How does a small protein grip a surface made largely of β-strands? Exposed backbone needs hydrogen-bond partners, while the aromatic rings and charged groups around it make different demands on a binder's side chains. That is the problem posed by dynein light chain from the fungal group leotiomyceta.

The target sequence is: MADKQPETPAPRQKLEAHIKSADMAEEMQQESIDIAQEAMSKFTIEKDIAQHIKRTFDERKGPTWHCIVGRNFGSFVTHETKHFIYFYLGHCAILLFKTQ

The starting design, a 94-residue minibinder, is: GRPRIYRGEEGVEMIFEEVEEPLIVEAYVEVDEDHYYVRLPVEVDGRPFNLVVIVRESELEEFENLSDEEILEVIRRRAAEHGINVPLRLLPPQ

Predicted complex (target, then binder):
């Protein structure tokens, strides 16, 4: 049963972030990591994580963003310049990019 | 794991996320009304991956009558047009 709140002030567990490839302004790269951290703190299912990240970026940066979360995937990406990041967060690979 | 990243011309990349432990994990893509994805089981240098490609709805008619092998050939050709030559091989469905 994992429905209890933490009972002591402990530092929030943040997953280690490792950027593997980026064509993106550094401020937006950090924003991508922060939003992904938030998504992974709220959801455990990769589909829900990807949905949260994509929808948050669509709302804040305009459509259309695409997000892939998982392991053992490949992808062929054509993206808008300065709008592509591929990074690890914990044990998940996260690919986030904009088209149009 | 070490990712395999093949970059082409500006804005075009092919990526394979490689892990040390063999796991069958589906990549999850959130799509909207104008975008879909194509998912193909492929092999690169003896390792299996789920190749995921985001396509626009306007491209979907191009793909709807193609076999998986024909779709992979389209992807190979598009990648090659942007300078990416990866030996992709279609795997049987799992």
């Amino acid at each position: 049963m994992a429905d209890k709140q933490p009972e002591t002030p402990a530092p929030r567990q943040k997953l280690e972030a490792h950027i593997k490839s980026a064509d993106m302004a550094e401020e937006m790269q950090q924003e991508s990591i922060d939003i992904a951290q938030e998504a992974m703190s709220k959801f455990t299912i990769e589909k829900d994580i990807a949905q949260h990240i994509k929808r948050t970026f669509d709302e804040r940066k305009g459509p259309t963003w695409h997000c892939i979360v998982g392991r053992n995937f490949g992808s062929f990406v054509t993206h808008e310049t300065k709008h592509f990041i591929y990074f690890y967060l914990g044990h998940c690979a996260i690919l986030l990019f904009k088209t149009q | 794991g070490r990712p395999r990243i093949y970059r082409g011309e500006e804005g075009v990349e092919m990526i394979f996320e490689e892990v040390e432990e063999p796991l069958i994990v589906e990549a999850y893509v959130e799509v909207d009304e104008d975008h879909y994805y194509v998912r193909l089981p492929v092999e690169v240098d003896g390792r299996p991956f789920n190749l995921v490609v985001i396509v626009r709805e306007s491209e979907l008619e191009e793909f709807e009558n193609l076999s998986d092998e024909e779709i992979l050939e389209v992807i190979r050709r598009r990648a090659a047009e942007h300078g990416i030559n990866v030996p992709l091989r279609l795997l049987p469905p799992q």

Every structure and every change in binding here comes from computation, and none from experiment. Each mutant is built on the working design, the best so far, and compared with it.

## Positions 14, 17, 25 and 35

How should we classify the joint effect of M14E, E17A, V25K and H35M on affinity? It is predicted to be strongly detrimental, and no reliable complex emerges.

Beforehand, the binder's Met14 lies against target Phe76, Glu17 hydrogen-bonds to target Tyr86 and Tyr88, His35 rests on target Thr64 and His66, and Val25 makes little contact. Placing a charge beside Phe76 or removing those hydrogen bonds could each be costly, but we cannot separate them.

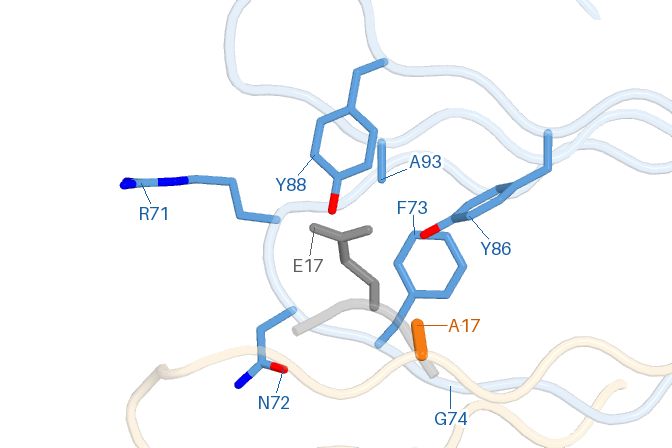
E17A near target Arg71, Phe73, Tyr86 and Tyr88, with the old side chain gray, the new one orange and target residues blue. Here and below, any dashes link polar atoms that lie close in one sampled model; the discussion ignores those that don't recur across predictions.

## Positions 10, 13, 18 and 51

In which category do E10R, E13K, E18G and L51V belong? They are strongly affinity-reducing in the prediction, again without a trustworthy pose.

The substitutions reverse the charges resting on target Thr81 and Phe84, remove a glutamate near target Asn72, and shorten the leucine covering target Gly74 and Ser75. Any of these might contribute.

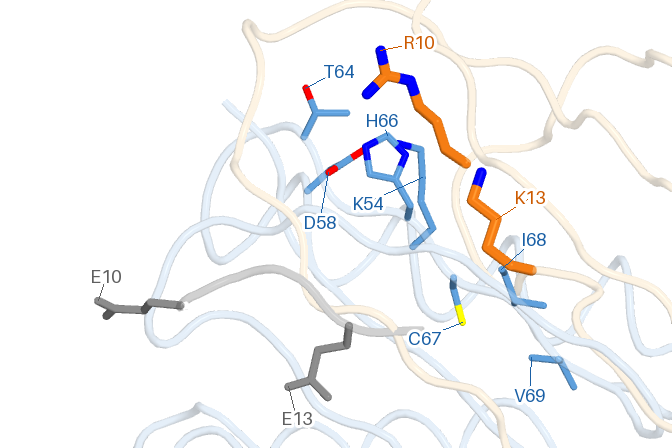
E13K and E10R, with the mutant laid onto the earlier design's pose and target Lys54, Asp58, Thr64 and His66 among the residues drawn.

## Valine 52

Would we expect the V52A mutant to bind less well? Yes, it is predicted to bind more weakly, and its placement becomes uncertain.

The binder's Val52 packs against target Ile68 while its backbone bonds to target Gly74 and Ser75. Alanine is smaller and less inclined to form strands, so both roles may suffer.

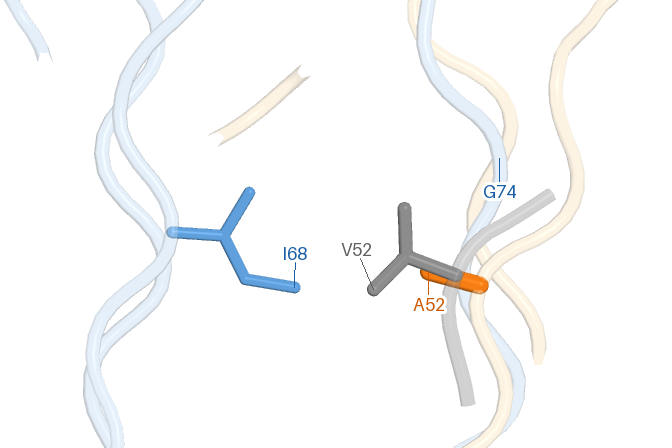
V52A beside target Ile68 and Gly74.

## Valine 53

After V53I, how well does this binder bind? Better than before, by prediction.

Both side chains pack against target Phe76. Isoleucine keeps valine's strand-friendly branching and adds a carbon, which probably covers the ring more fully. The binder's Glu17 also gains a backbone hydrogen bond to target Asn72. This mutant becomes the working design.

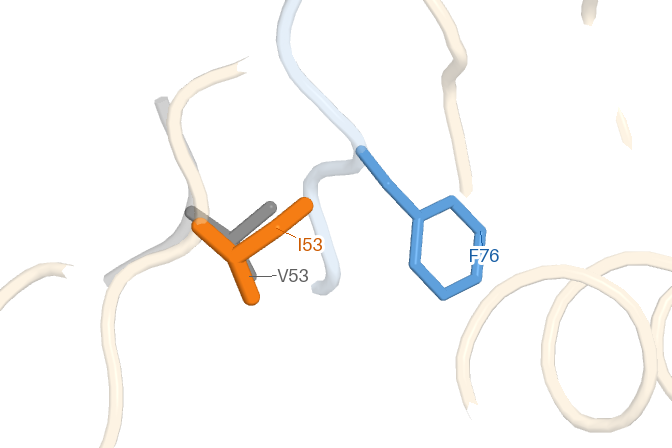
V53I beside target Phe76.

## Tyrosine 28

Is the Y28E mutant a stronger binder? No, it is predicted to be weaker.

The binder's Tyr28 lies across Glu46 and Lys47 on a target helix and pairs its backbone with target Val69. Glutamate keeps only the Lys47 contact. A nearby opposite charge seems a poor exchange for a broad ring and a backbone bond.

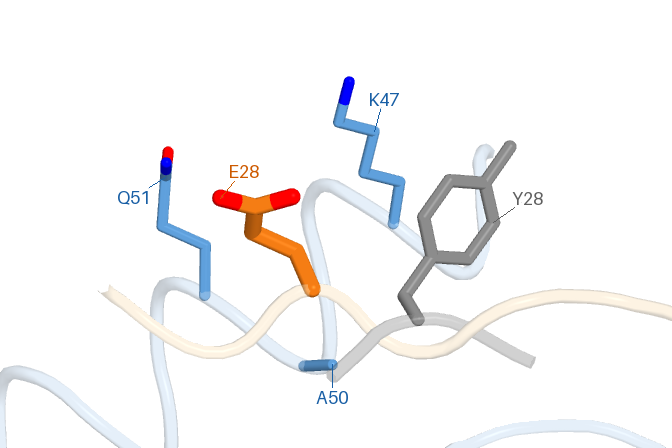
Y28E near target Lys47, Ala50 and Gln51, with the old binder laid onto the new pose.

## Glutamate 17

If we make E17R, is the result stronger or weaker? The prediction is weaker.

The binder's Glu17 forms a salt bridge with target Arg71 and hydrogen-bonds to target Tyr86 and Tyr88. Arginine keeps the Tyr88 bond and reaches the target backbone at Arg71 and His91, but loses the salt bridge, the Tyr86 bond and backbone pairing with target Asn72. In this setting, the losses apparently outweigh the gains.

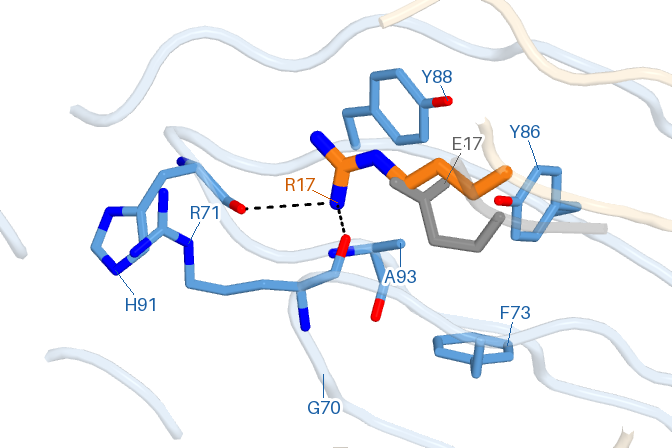
E17R among target Arg71, Tyr86, Tyr88 and His91.

## Glutamate 13

How should we classify E13I? Its predicted effect is neutral.

Either residue pairs its backbone with target Val77 and packs against target Phe84. Backbone pairing needs no particular side chain, and glutamate's carbon stem may serve the ring about as well as isoleucine does. The working design keeps Glu13.

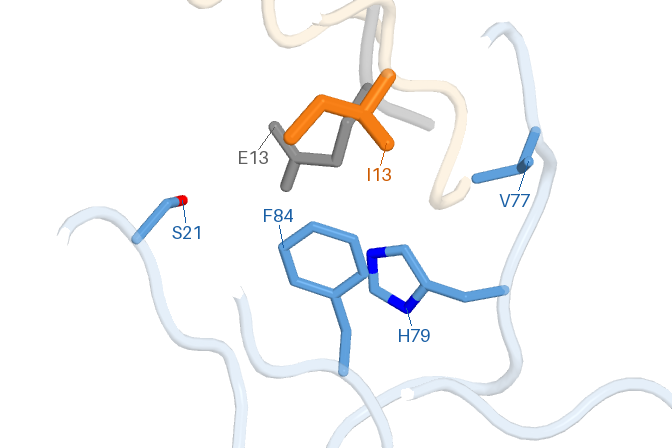
E13I near target Val77, His79 and Phe84.

## Positions 51, 78, 79 and 84

Where do L51Y, R78G, A79V and I84T fall? They are predicted to reduce affinity sharply, leaving no credible pose.

The binder's Arg78 and Ala79 press on target Phe76 from a helix, Ile84 grazes it, and Leu51 covers target Gly74 and Ser75. Glycine and valine both suit helices poorly, so this cluster may be disrupted, though no single culprit is isolated.

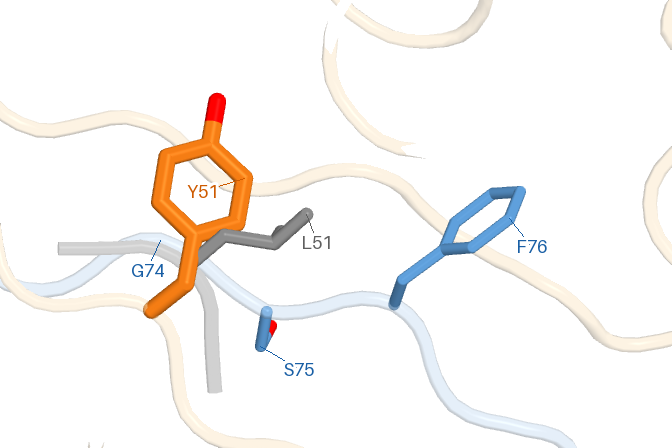
L51Y near target Gly74, Ser75 and Phe76.

## Positions 13, 17, 25 and 37

Is the mutant carrying E13I, E17R, V25S and Y37P predicted to bind less well? No, it is predicted to bind much better.

The binder's Val25 only brushes the target, whereas Ser25 hydrogen-bonds to target Asn72 and to the backbone of both Arg71 and Asn72. Arg17 trades glutamate's salt bridge for bonds to the target backbone at Arg71 and His91. Ile13 keeps the old contacts, and position 37 has no steady contact before or after.

Alone, E13I is neutral and E17R unfavorable, so the gain presumably involves Ser25, Pro37 or the combination. A small hydroxyl suits exposed loop backbone, but serine is never tested separately. All four substitutions enter the working design.

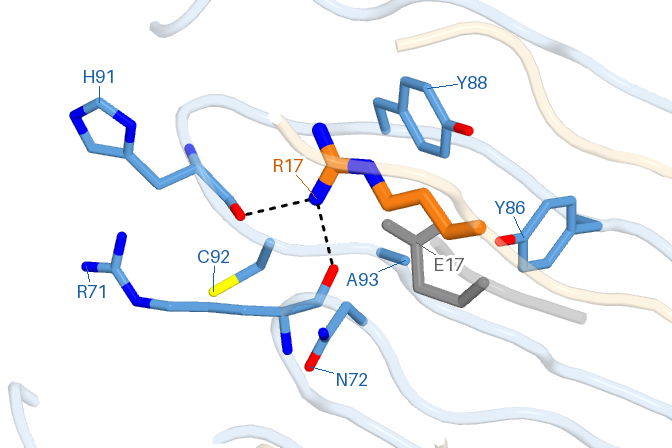
E17R near target Arg71, Asn72, Tyr88 and His91.

## Leucine 51

With L51Y alone, how well does the binder bind? Far less well, according to the prediction.

Tyrosine keeps leucine's contacts with target Gly74 and Ser75, reaches target Phe76 and hydrogen-bonds to the Ser75 backbone. These additions do not explain the decline. The binder's Phe16 loses touch with Gly74, so the larger ring may disturb a fit that suits leucine.

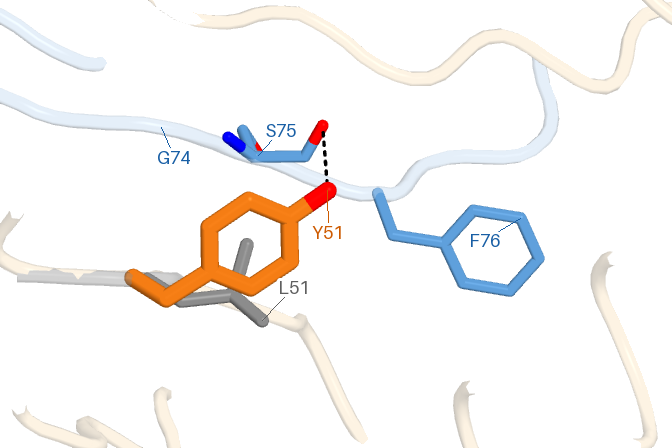
L51Y against target Gly74, Ser75 and Phe76.

## Positions 27, 28, 30 and 49

Do A27S, Y28F, E30L and F49Y make a stronger binder? No, they are predicted to make a much weaker one.

Positions 27, 28 and 30 keep their partners, and Tyr49 settles against target Phe73, so the contacts offer little explanation. One possibility is that removing the binder's Glu30 charge and Tyr28 hydroxyl is costly beside the target's polar helix, which carries Lys47, Gln51 and Lys54.

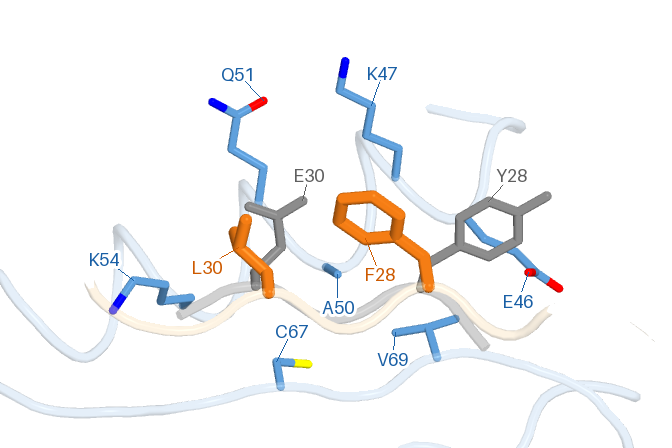
E30L and Y28F near target Glu46, Lys47, Gln51 and Lys54.

## Positions 5, 12, 21 and 49

If we make I5L, V12I, E21D and F49Y, is binding stronger or weaker? Neither; it is predicted to be comparable.

The binder's Ile12 packs on target Phe76 and Thr78 just as valine does. Leu5 gains contact with target Ser21, Asp21 with target Arg71, and Tyr49 with target Asn72 and Gly74. These conservative substitutions add contacts without a net benefit and are not kept.

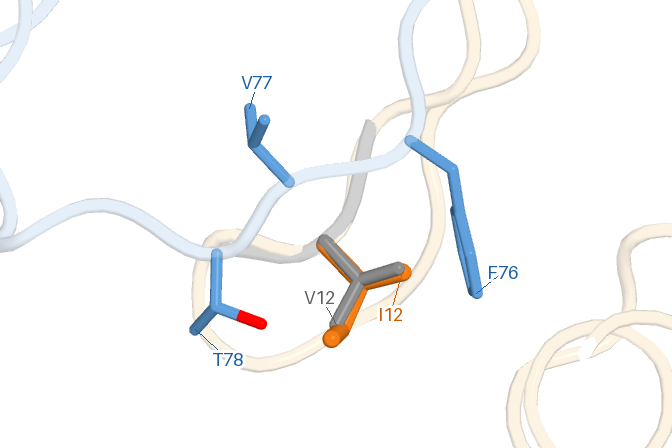
V12I beside target Phe76, Val77 and Thr78.

## Positions 3, 19, 31 and 50

How should we classify P3E, V19L, V31H and N50S? As a group, they are predicted to be detrimental.

The binder's Pro3 packs against target Lys20, Tyr86 and Tyr88; glutamate gives up packing on both rings, though it hydrogen-bonds to Tyr88. His31 sits more loosely on target His66 than valine does, while positions 19 and 50 keep their contacts. Lost packing is a plausible cause.

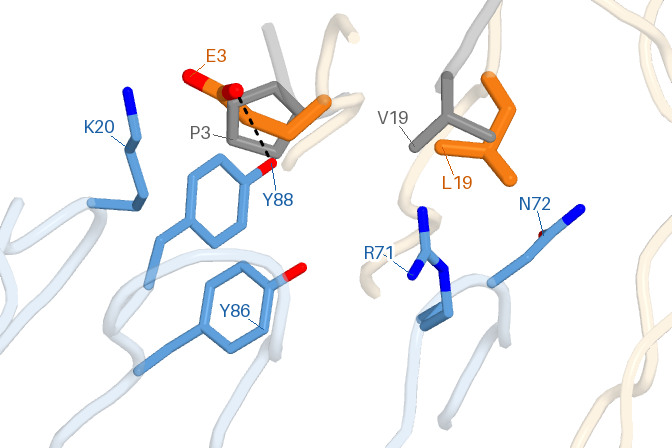
P3E and V19L near target Lys20, Asn72, Tyr86 and Tyr88.

## Isoleucine 13

In which category is I13T? It is computed to be affinity-reducing.

Threonine still pairs with target Val77 and touches target Phe84, but the binder's Ile54 loses target His66 and Phe97. Polarity alone is an unlikely reason, since glutamate matches isoleucine in the earlier comparison. Threonine may simply be too short to seat the strand as well.

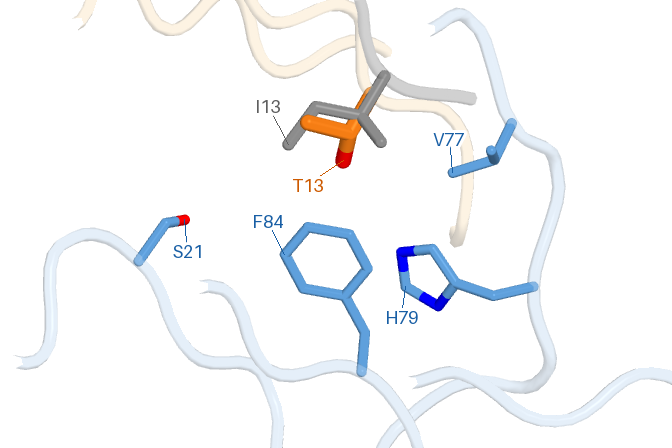
I13T near target Val77, His79 and Phe84.

## Glycine 1

Would we expect G1P to weaken binding? No, comparable binding is expected.

The binder's Gly1 makes a backbone hydrogen bond to target Tyr88, which proline merely skims. A bond at a mobile chain end is probably worth little. Glycine stays.

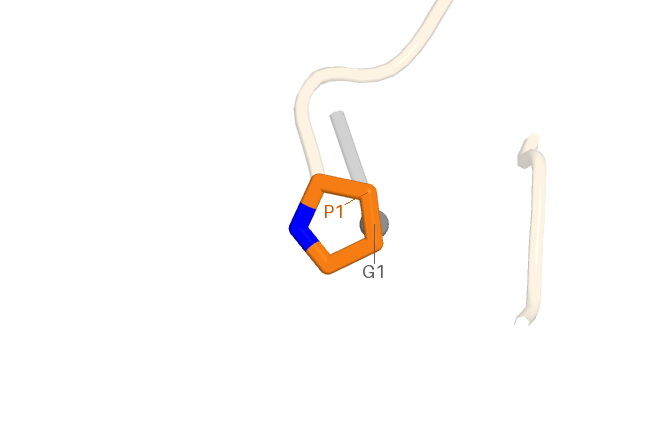
G1P, with no target residue close enough to be drawn.

## Positions 2, 13, 16 and 51

After R2L, I13H, F16T and L51E, how well does the binder bind? Much less well, by prediction.

Position 2 scarcely meets the target, and His13 adds a hydrogen bond to target His79. However, Thr16 largely gives up phenylalanine's contact with target Gly74, and Glu51 brings a charge to the same patch. Despite its new bond to the target's Ser75 backbone, glutamate may be costly to shield from water. The blame cannot be divided.

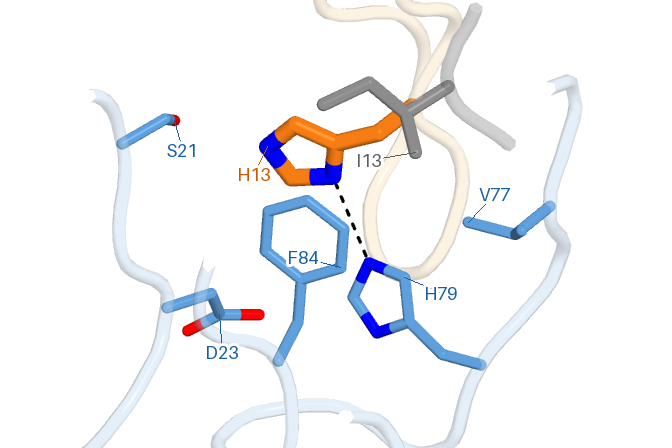
I13H near target Val77, His79 and Phe84.

## Isoleucine 53

Is the I53L mutant a stronger binder? No, it is predicted to bind about as well.

Leucine packs against target Phe76 as isoleucine does. With valine less favorable, size seems to matter more here than branching. Isoleucine stays.

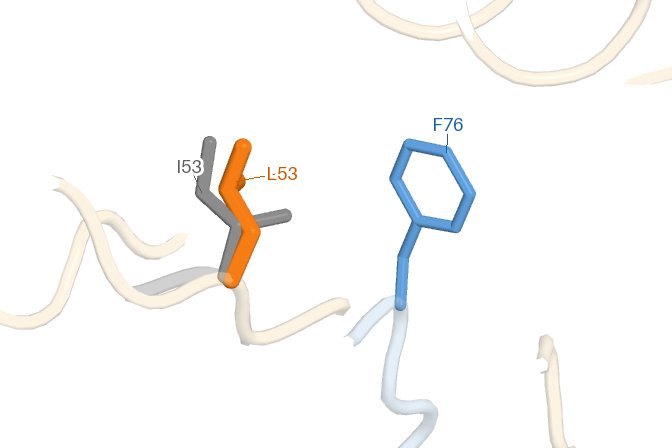
I53L beside target Phe76.

## Positions 17, 32, 50 and 79

If we make R17E, D32E, N50L and A79G, is the result stronger or weaker? Weaker, the prediction says.

The binder's Glu17 gives up arginine's bonds to the target backbone at Arg71 and His91, bonding to Asn72 and Phe73 without recovering its old salt bridge. Glu32 keeps a salt bridge to target Lys54 but loses aspartate's hydrogen bond to target Thr64. Gly79 nearly leaves target Phe76, while Leu50 retains its backbone pairing. Several small losses may add up.

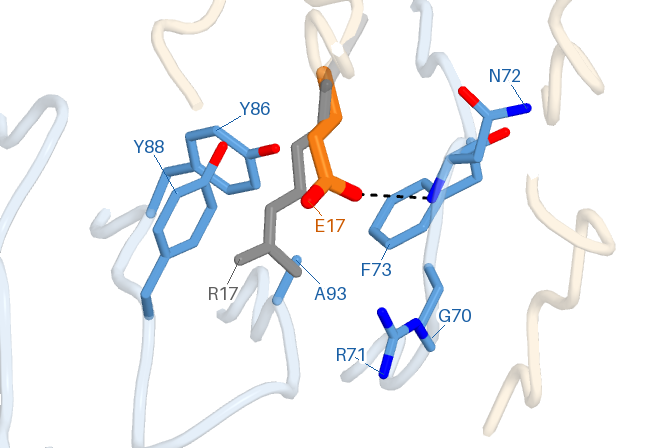
R17E among target Arg71, Asn72, Phe73 and Tyr88.

## Arginine 17

How should we classify R17W? It is predicted to be strongly detrimental.

Tryptophan packs widely, against target Arg71, Tyr86, Tyr88, Cys92 and Ala93, yet loses arginine's bonds to the Arg71 and His91 backbone. This site may prefer a flexible, charged side chain to a rigid ring, however much surface the ring covers.

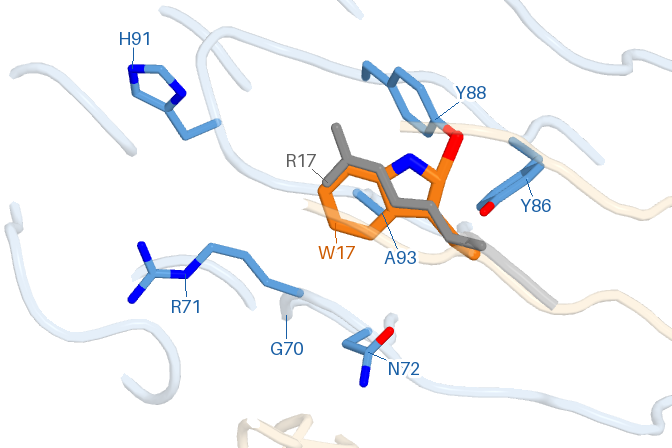
R17W among target Arg71, Tyr86, Tyr88 and Ala93.

## What the target asks for

The best design carries E13I, E17R, V25S, Y37P and V53I, and is predicted to bind far better than the start.

Its sequence is: GRPRIYRGEEGVIMIFREVEEPLISEAYVEVDEDHYPVRLPVEVDGRPFNLVIIVRESELEEFENLSDEEILEVIRRRAAEHGINVPLRLLPPQ

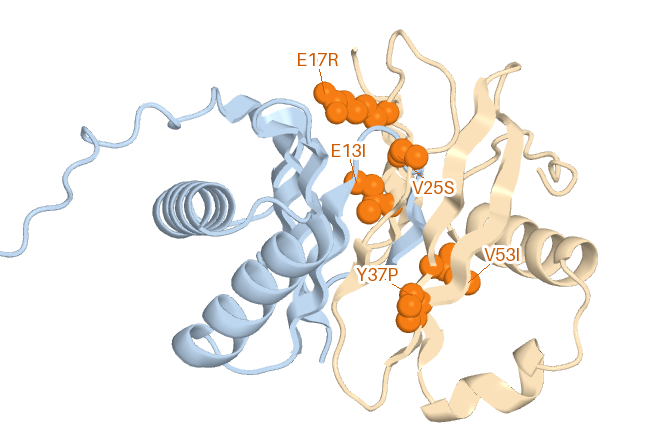
The whole final complex, with the target pale blue, the binder pale orange and side chains that differ from the start as orange spheres.

The predictions favor a binder anchored by backbone pairing: positions 11, 13 and 15 with target His79, Val77 and Ser75, positions 28 and 30 with target Val69 and Cys67, and positions 50 and 52 with target Gly74.

Over that framework, they favor well-fitted nonpolar side chains: isoleucine or leucine at 53 against target Phe76, valine at 52 against target Ile68, and leucine at 51 over target Gly74 and Ser75. Position 13 accepts isoleucine or glutamate, and tyrosine at 28 suits the target's helix. At the target's Arg71–Asn72 loop, they favor Ser25 and Arg17, with support only as part of the combination that includes Ile13 and Pro37.

They disfavor shrinking Val52, threonine at 13, glutamate at 28, tyrosine at 51 and tryptophan at 17. Those last two rings add contacts while predicted binding falls, so touching more of this target is no guarantee of a better fit.